Scientist: The target is a DUF4398 domain-containing protein from Gammaproteobacteria.

Target sequence: MKISNHHDPLRIMTRVGLGGIAGMALFMTGCASMPPPTEQIAVSKATVTRAASVGGNEYAPVELKSATEKMNAAEQAMADEDYVKAQRLAEQAQADATLAETKAALAKAQLAVRNAEESNRVLRQELDRTAP

Starting minibinder: MSERERDLLRRIVRAAKAGDREEARRLRAELDEARAEHSDTPEGRRNYEVDMEFLDKVIANPQIADELSDMSDEMLVRVLEARRREEAASQ

Predicted starting complex, target first:
């Protein structure tokens, strides 16, 4: 019962394997001519840049560092013409950069709210002191 | 922001925290529709778009949703307002 699975590779090549191998051959030809993932690279670079510009180095340094390292690796994979790897690393860099950007934006927004509340408290104390 | 919009926002954050992205996106679509039912100025529409882009990132990142879920409704609204100002100022 468990044994019949060990013969699947040969039967797959003989019956389903021709379809699969023919499909792999067609995909291998397509893969050999796969275009560079320039759109994914551009989006990922923009996301890393935005994460840095909104304060990612200050508020999300671990995530921004990870995104930058993956972005660099994606660009190296582009130079190596390994476009599957380049796309995968660029997608991972974008995910890390999005997290870094979001953490930084949230931290800045929370700080801005806290500063505004502190200013209102000081103003209220000053008005209370000057009121008869 | 209307009570319906506040309720939808809170429910989006809860669904995102739970990792239920499909429900969070469904609720986001309801919030989008609720905002379309009200007249918006061009400035109001820009602010709304900033909020929706942020919510998309929250839905994608449950740890951010978890942090937002700990905020009071008043704090959450103020944080969104502060974010709109930061986005406008840094662009």
């Amino acid at each position: 019962m468990k044994i019949s699975n060990h013969h699947d590779p040969l039967r797959i090549m003989t019956r389903v394997g021709l379809g699969g191998i023919a499909g792999m051959a067609l995909f291998m030809t397509g893969c050999a001519s796969m275009p560079p993932p320039t759109e994914q690279i551009a989006v990922s670079k923009a996301t890393v840049t935005r994460a840095a510009s909104v304060g990612g180095n200050e508020y999300a340094p671990v995530e921004l560092k990870s995104a930058t390292e993956k972005m660099n690796a994606a660009e190296q994979a582009m130079a190596d013409e390994d476009y599957v790897k380049a796309q995968r690393l660029a997608e991972q860099a974008q995910a890390d950069a999005t997290l870094a950007e979001t953490k930084a934006a949230l931290a800045k927004a929370q700080l801005a709210v806290r500063n505004a509340e502190e200013s209102n408290r000081v103003l209220r104390q000053e008005l209370d002191r000057t009121a008869p | 922001m209307s009570e319906r919009e506040r309720d939808l926002l809170r429910r989006i954050v809860r669904a995102a925290k739970a990792g239920d992205r499909e429900e969070a996106r469904r609720l986001r679509a309801e919030l989008d529709e609720a905002r379309a039912e009200h007249s918006d100025t061009p400035e109001g529409r820009r602010n709304y778009e900033v909020d929706m882009e942020f919510l998309d990132k929250v839905i994608a990142n449950p740890q951010i949703a978890d942090e937002l879920s700990d905020m009071s409704d008043e704090m959450l609204v103020r944080v969104l307002e502060a974010r709109r100002r930061e986005e406008a100022a840094s662009q």

Colleague: All structures and binding effects here are computed estimates, untested by experiment.

Scientist: What does Q63→E/M75→N do to the binder?

Colleague: Predicted affinity falls steeply, and no reliable complex emerges. Q63, in helix 4, only grazed target L99 and K103, while M75, in helix 5, rested on target V113. Asparagine may cover that valine poorly, though either mutation could be responsible.

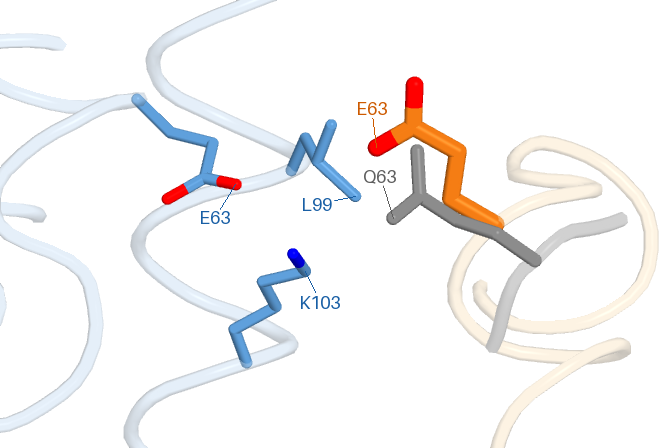
Q63→E near target E63, L99 and K103, with the old side chain gray, the new one orange and target residues blue. In every panel, a dashed line is a polar contact in that particular model; the discussion ignores those that don't recur across predictions.

Scientist: And K57→N/I64→D?

Colleague: This mutant badly underperforms the reference, still our starting design, and its position on the target is uncertain in silico. K57, in helix 3, touched target T98 and formed a salt bridge with E101. I64, in helix 4, lay against target L99, T102 and K103, where burying an aspartate would probably be costly.

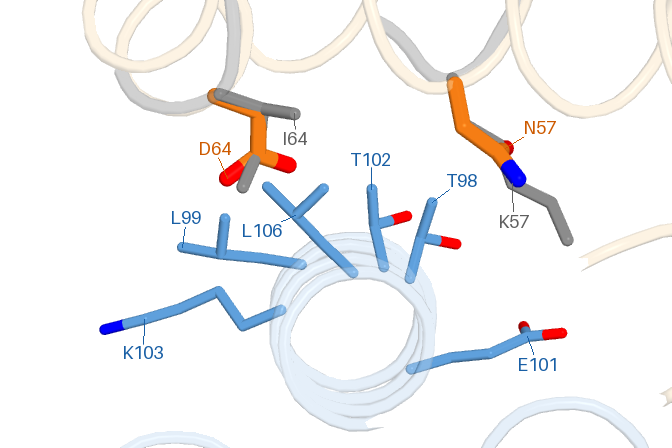
K57→N/I64→D overlaid on the reference pose, with target T98, L99, E101, T102, K103 and L106.

Scientist: What about N61→I/A82→V?

Colleague: It is expected to be a much weaker binder, with no dependable placement. N61, in a loop, touched target L99, and A82, in helix 5, sat against target A109. Branched valine might crowd that spot.

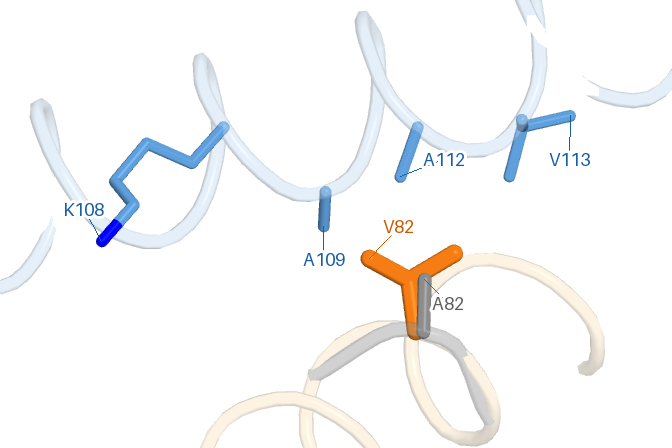
A82→V overlaid on the reference pose, with target K108, A109, A112 and V113.

Scientist: How does R78→Q/A82→L fare?

Colleague: Predicted affinity drops sharply, and the binding mode is unresolved. R78, in helix 5, touched target V113 and paired with E117. Glutamine cannot keep that salt bridge, and leucine may be too bulky opposite target A109.

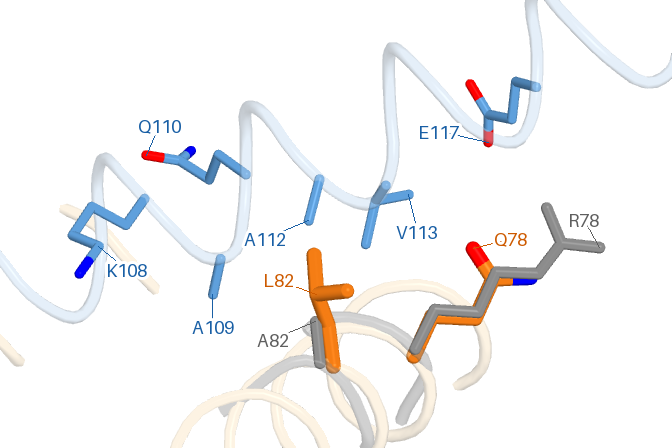
R78→Q/A82→L overlaid on the reference pose, with target K108, A109, Q110, A112, V113 and E117.

Scientist: What happens with E67→F/E87→Q?

Colleague: It underperforms heavily in silico, without a trustworthy pose. E67, in helix 4, leaned on target L106, and E87, in helix 5, paired with target R50. Both charges disappear, but which change matters is unclear.

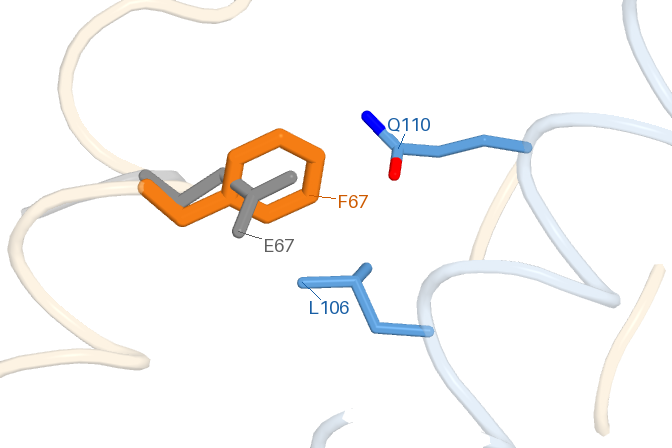
E67→F overlaid on the reference pose, with target L106 and Q110.

Scientist: And A82→K/E87→M?

Colleague: Predicted affinity falls. K82 keeps target A109 and reaches A112, but M87 has no lasting contact to replace the R50 salt bridge. Binder M71 gains target L106, while binder K57 leaves T98. The extra contacts apparently don't offset the losses.

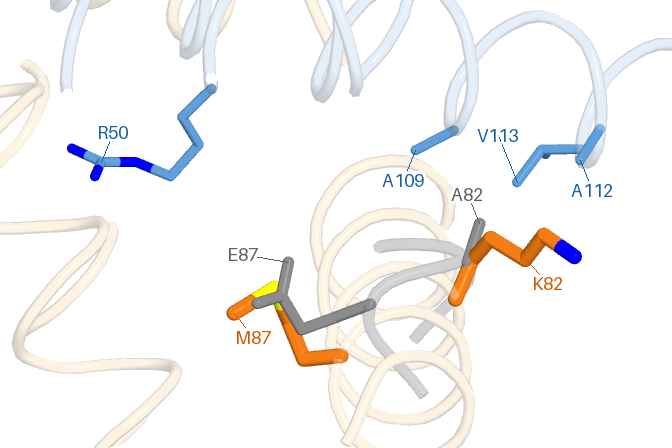
A82→K/E87→M with target R50, A109, A112 and V113.

Scientist: What comes of R78→K/V79→I?

Colleague: It outperforms in silico and becomes the reference. Lysine preserves the contact with target V113 and the bridge to E117. In the same helix, V79 touched only target Q110, whereas isoleucine also reaches L106 and A109, plausibly filling a hydrophobic gap. Binder R83 gains target A109, and binder K57 shifts from T98 to T102.

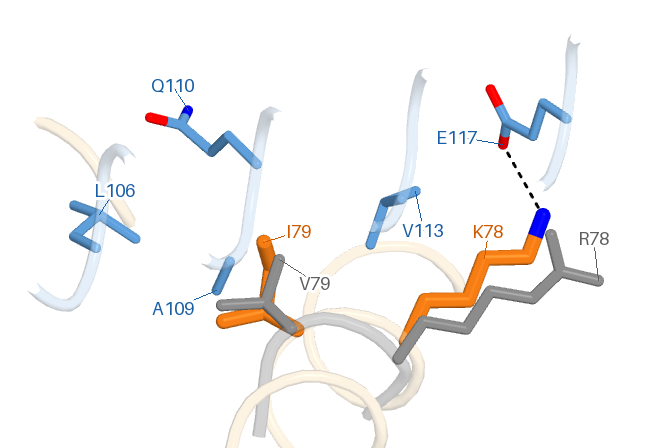
R78→K/V79→I with target L106, A109, Q110, V113 and E117.

Scientist: How about R83→L/E86→Q, in helix 5?

Colleague: Predicted affinity rises, so both mutations join the reference. Leucine covers target A105 and A109 as arginine did, probably suiting their methyl groups better. Q86 trades glutamate's salt bridge with target K108 for a hydrogen bond to the A105 backbone. Binder K57 regains target T98 but loses its E101 bridge, so neither bridge appears essential.

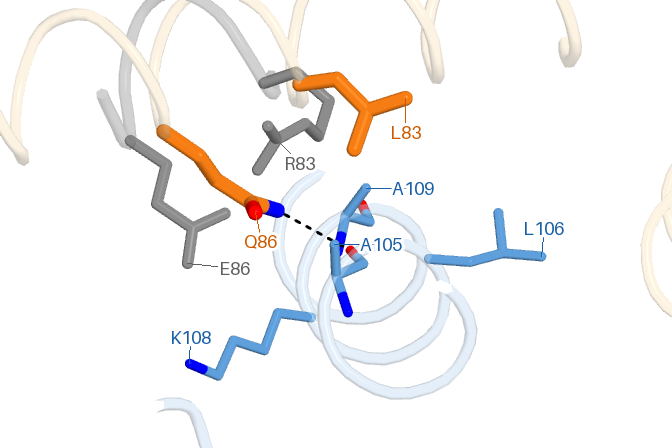
R83→L/E86→Q with target A105, L106, K108 and A109.

Scientist: What does F54→Y/L83→Q do?

Colleague: A far weaker binder is expected, and its placement is unreliable. F54, in helix 3, rested on target T102, and L83 on the two alanines. Both mutations add polar groups, which may be hard to bury there.

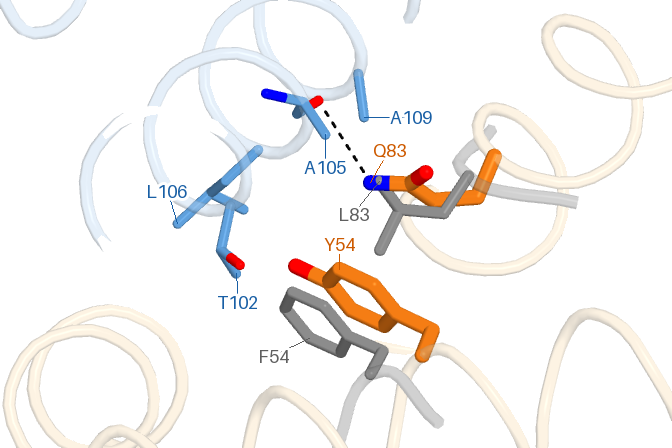
F54→Y/L83→Q with target T102, A105, L106 and A109.

Scientist: And I12→V/N61→F?

Colleague: This mutant is expected to be a stronger binder and takes over as the reference. Position 12, in helix 1, makes no persistent target contact either way. Where N61 met only target L99, phenylalanine spreads across A95, T98 and L99, although binder Q63 loosens from L99. The ring is the likelier cause, but the mutations aren't separated.

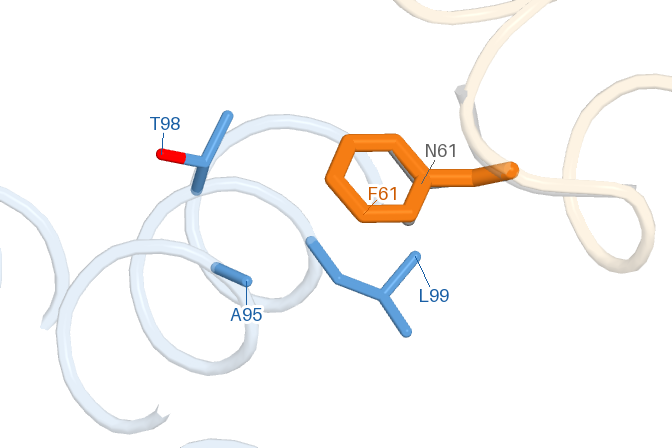
N61→F with target A95, T98 and L99.

Scientist: What about F61→H/K78→T?

Colleague: Predicted affinity plunges. The smaller, more polar histidine keeps only target L99. Threonine still touches target V113 but gives up the E117 bridge, and binder I79 loses L106. Both ends of the interface seem to suffer.

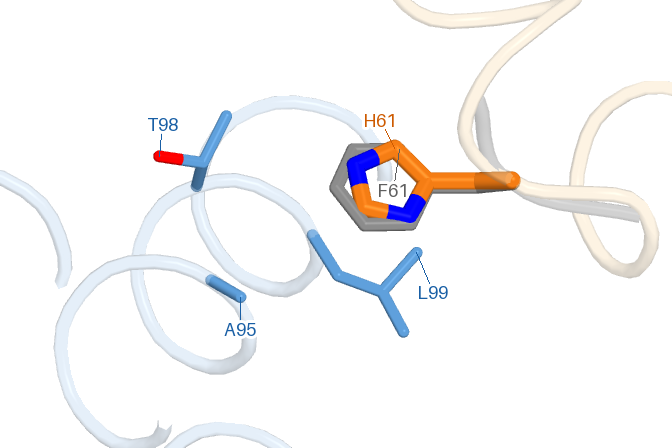
F61→H with target A95, T98 and L99.

Scientist: How does Q63→T/L68→M compare?

Colleague: Predicted affinity is essentially unchanged, and the reference stays. Both mutations sit in helix 4. Threonine, like glutamine, merely brushes target L99, and methionine takes over leucine's contact with target L106, a like-for-like hydrophobic exchange.

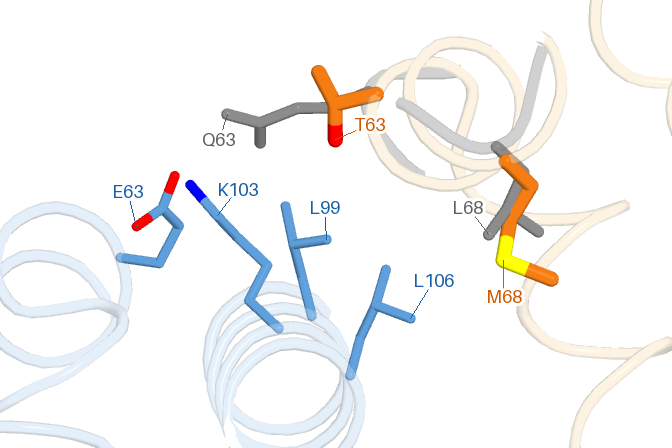
Q63→T/L68→M with target E63, L99, K103 and L106.

Scientist: And E67→S/I79→S?

Colleague: It underperforms in silico. E67 lay against target L106 and hydrogen-bonded to Q110, whereas serine just skims L106. S79 likewise only grazes the patch isoleucine covered. Binder M71 and Q86 pick up contacts with target L106 and A109 respectively, apparently too little to compensate for the shortened side chains.

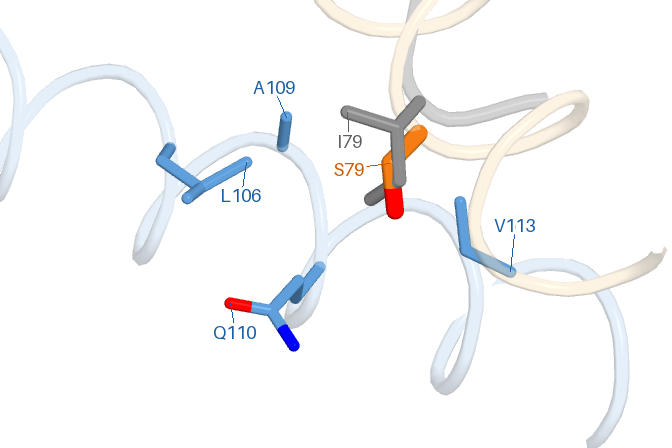
I79→S with target L106, A109, Q110 and V113.

Scientist: What happens with Q63→E/I64→V?

Colleague: It is expected to be a much weaker binder. The new glutamate bridges to target K103 but sits near the target's own E63, a like charge. Isoleucine spanned target L99, T102, K103 and L106, while valine retains only T102. Repulsion and lost packing could both contribute.

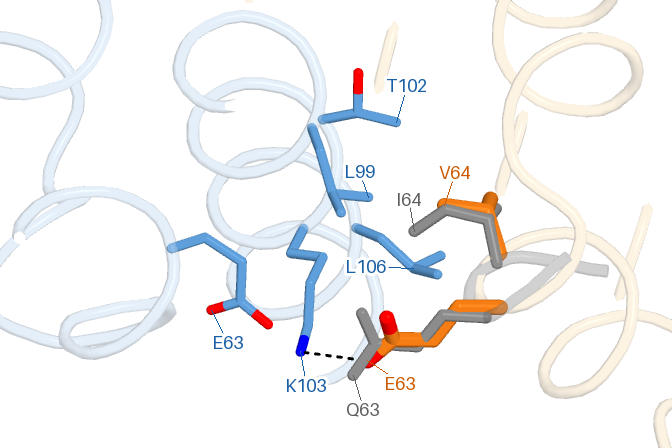
Q63→E/I64→V with target E63, L99, T102, K103 and L106.

Scientist: How does I79→M/Q86→W fare?

Colleague: Predicted affinity falls a long way. Methionine keeps target L106 and A109 but loses Q110. Tryptophan touches target K108 yet abandons A105 and its backbone hydrogen bond, and binder K57 leaves T98. Fit seems to matter more than bulk here.

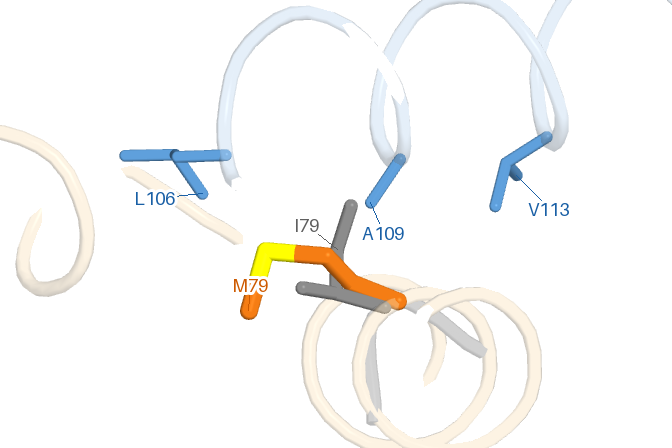
I79→M with target L106, A109 and V113, the reference binder overlaid on the mutant's pose.

Scientist: What about F61→Y/L83→T?

Colleague: The mutant underperforms in silico. Tyrosine keeps target T98 and L99, swapping packing against A95 for a hydrogen bond to its backbone. Threonine hardly reaches target A109 and misses A105, while binder F54 loses T102. Thinner hydrophobic coverage may outweigh the new bond.

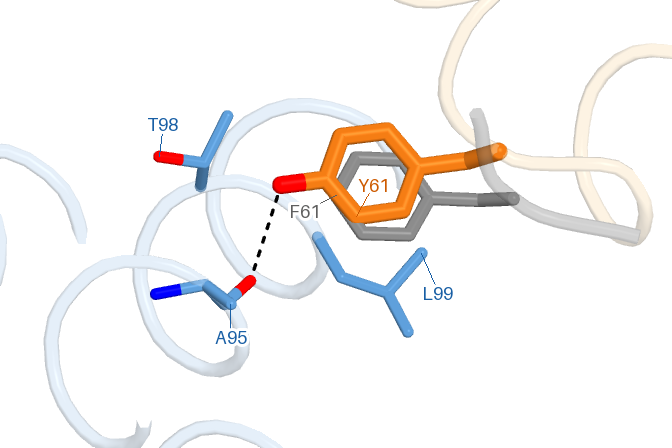
F61→Y with target A95, T98 and L99.

Scientist: And F61→L/L68→E?

Colleague: Predicted affinity drops steeply, with no credible pose. Leucine lacks the broad ring that covered target A95, T98 and L99, and glutamate would put a charge where L68 met target L106. Either could be damaging.

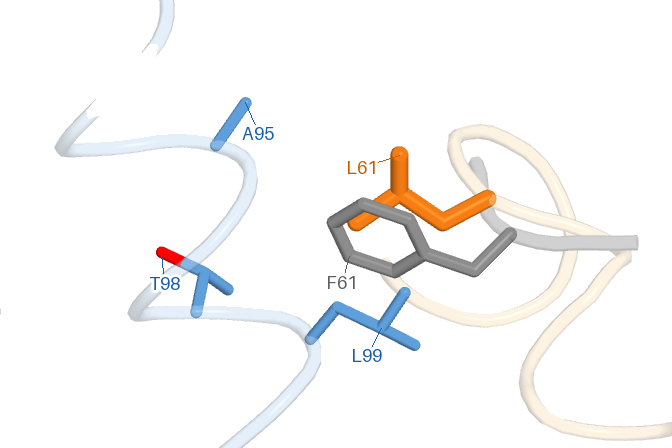
F61→L overlaid on the reference pose, with target A95, T98 and L99.

Scientist: What does F61→M/L83→K do?

Colleague: It greatly underperforms in silico. Methionine keeps target T98 and L99 and reaches T102, but loses A95. Lysine only skims target A105 and A109. Binder K57 leaves T98, and the hydrogen bonds from binder E67 and Q86 vanish, suggesting a widely loosened interface.

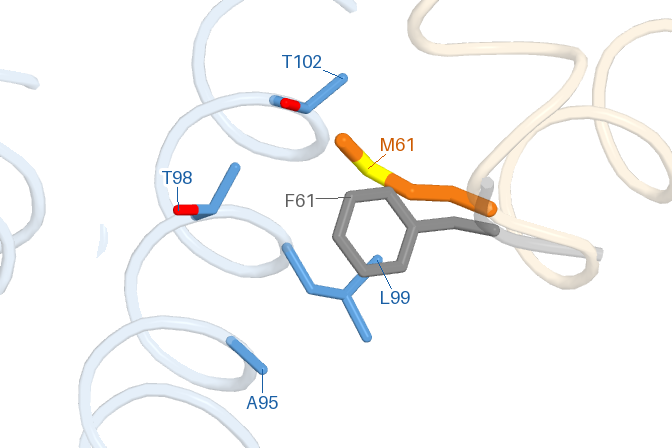
F61→M with target A95, T98, L99 and T102.

Scientist: Which design is best overall?

Colleague: The one carrying I12→V/N61→F/R78→K/V79→I/R83→L/E86→Q. It is expected to be a far stronger binder than the start, and its interface is confidently modeled.

Final sequence: MSERERDLLRRVVRAAKAGDREEARRLRAELDEARAEHSDTPEGRRNYEVDMEFLDKVIAFPQIADELSDMSDEMLVKILEALRRQEAASQ

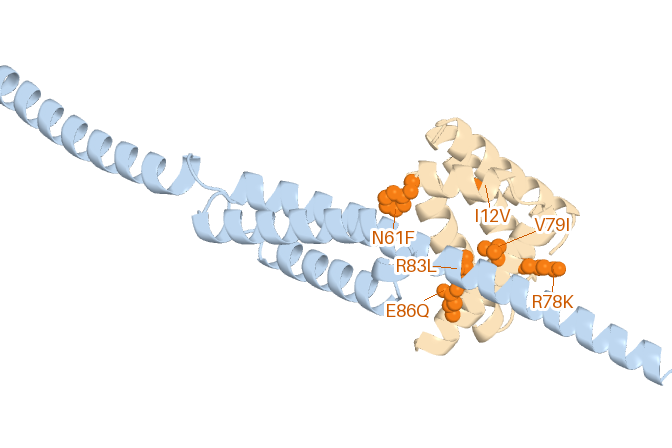
The final complex, with the target pale blue, the binder pale orange and side chains that differ from the start as orange spheres.

Scientist: So what does this target want from a binder?

Colleague: The predictions favor close hydrophobic coverage of its helical face from A95 to V113, though mutations came in pairs, so individual preferences are inferred. That means binder F61 over target A95, T98 and L99, F54 on T102, and I64 spanning L99 to L106. Further along, they favor leucine or methionine at binder 68 against L106, I79 over L106, A109 and Q110, L83 on A105 and A109, and M75 on V113, with a small alanine at 82.

Among polar binder residues, they favor a positive charge at 78 for target E117, E67 hydrogen-bonding to Q110, and Q86 to the A105 backbone. They disfavor shrinking the hydrophobic side chains or making them polar, enlarging binder position 82, and placing an acid near target E63.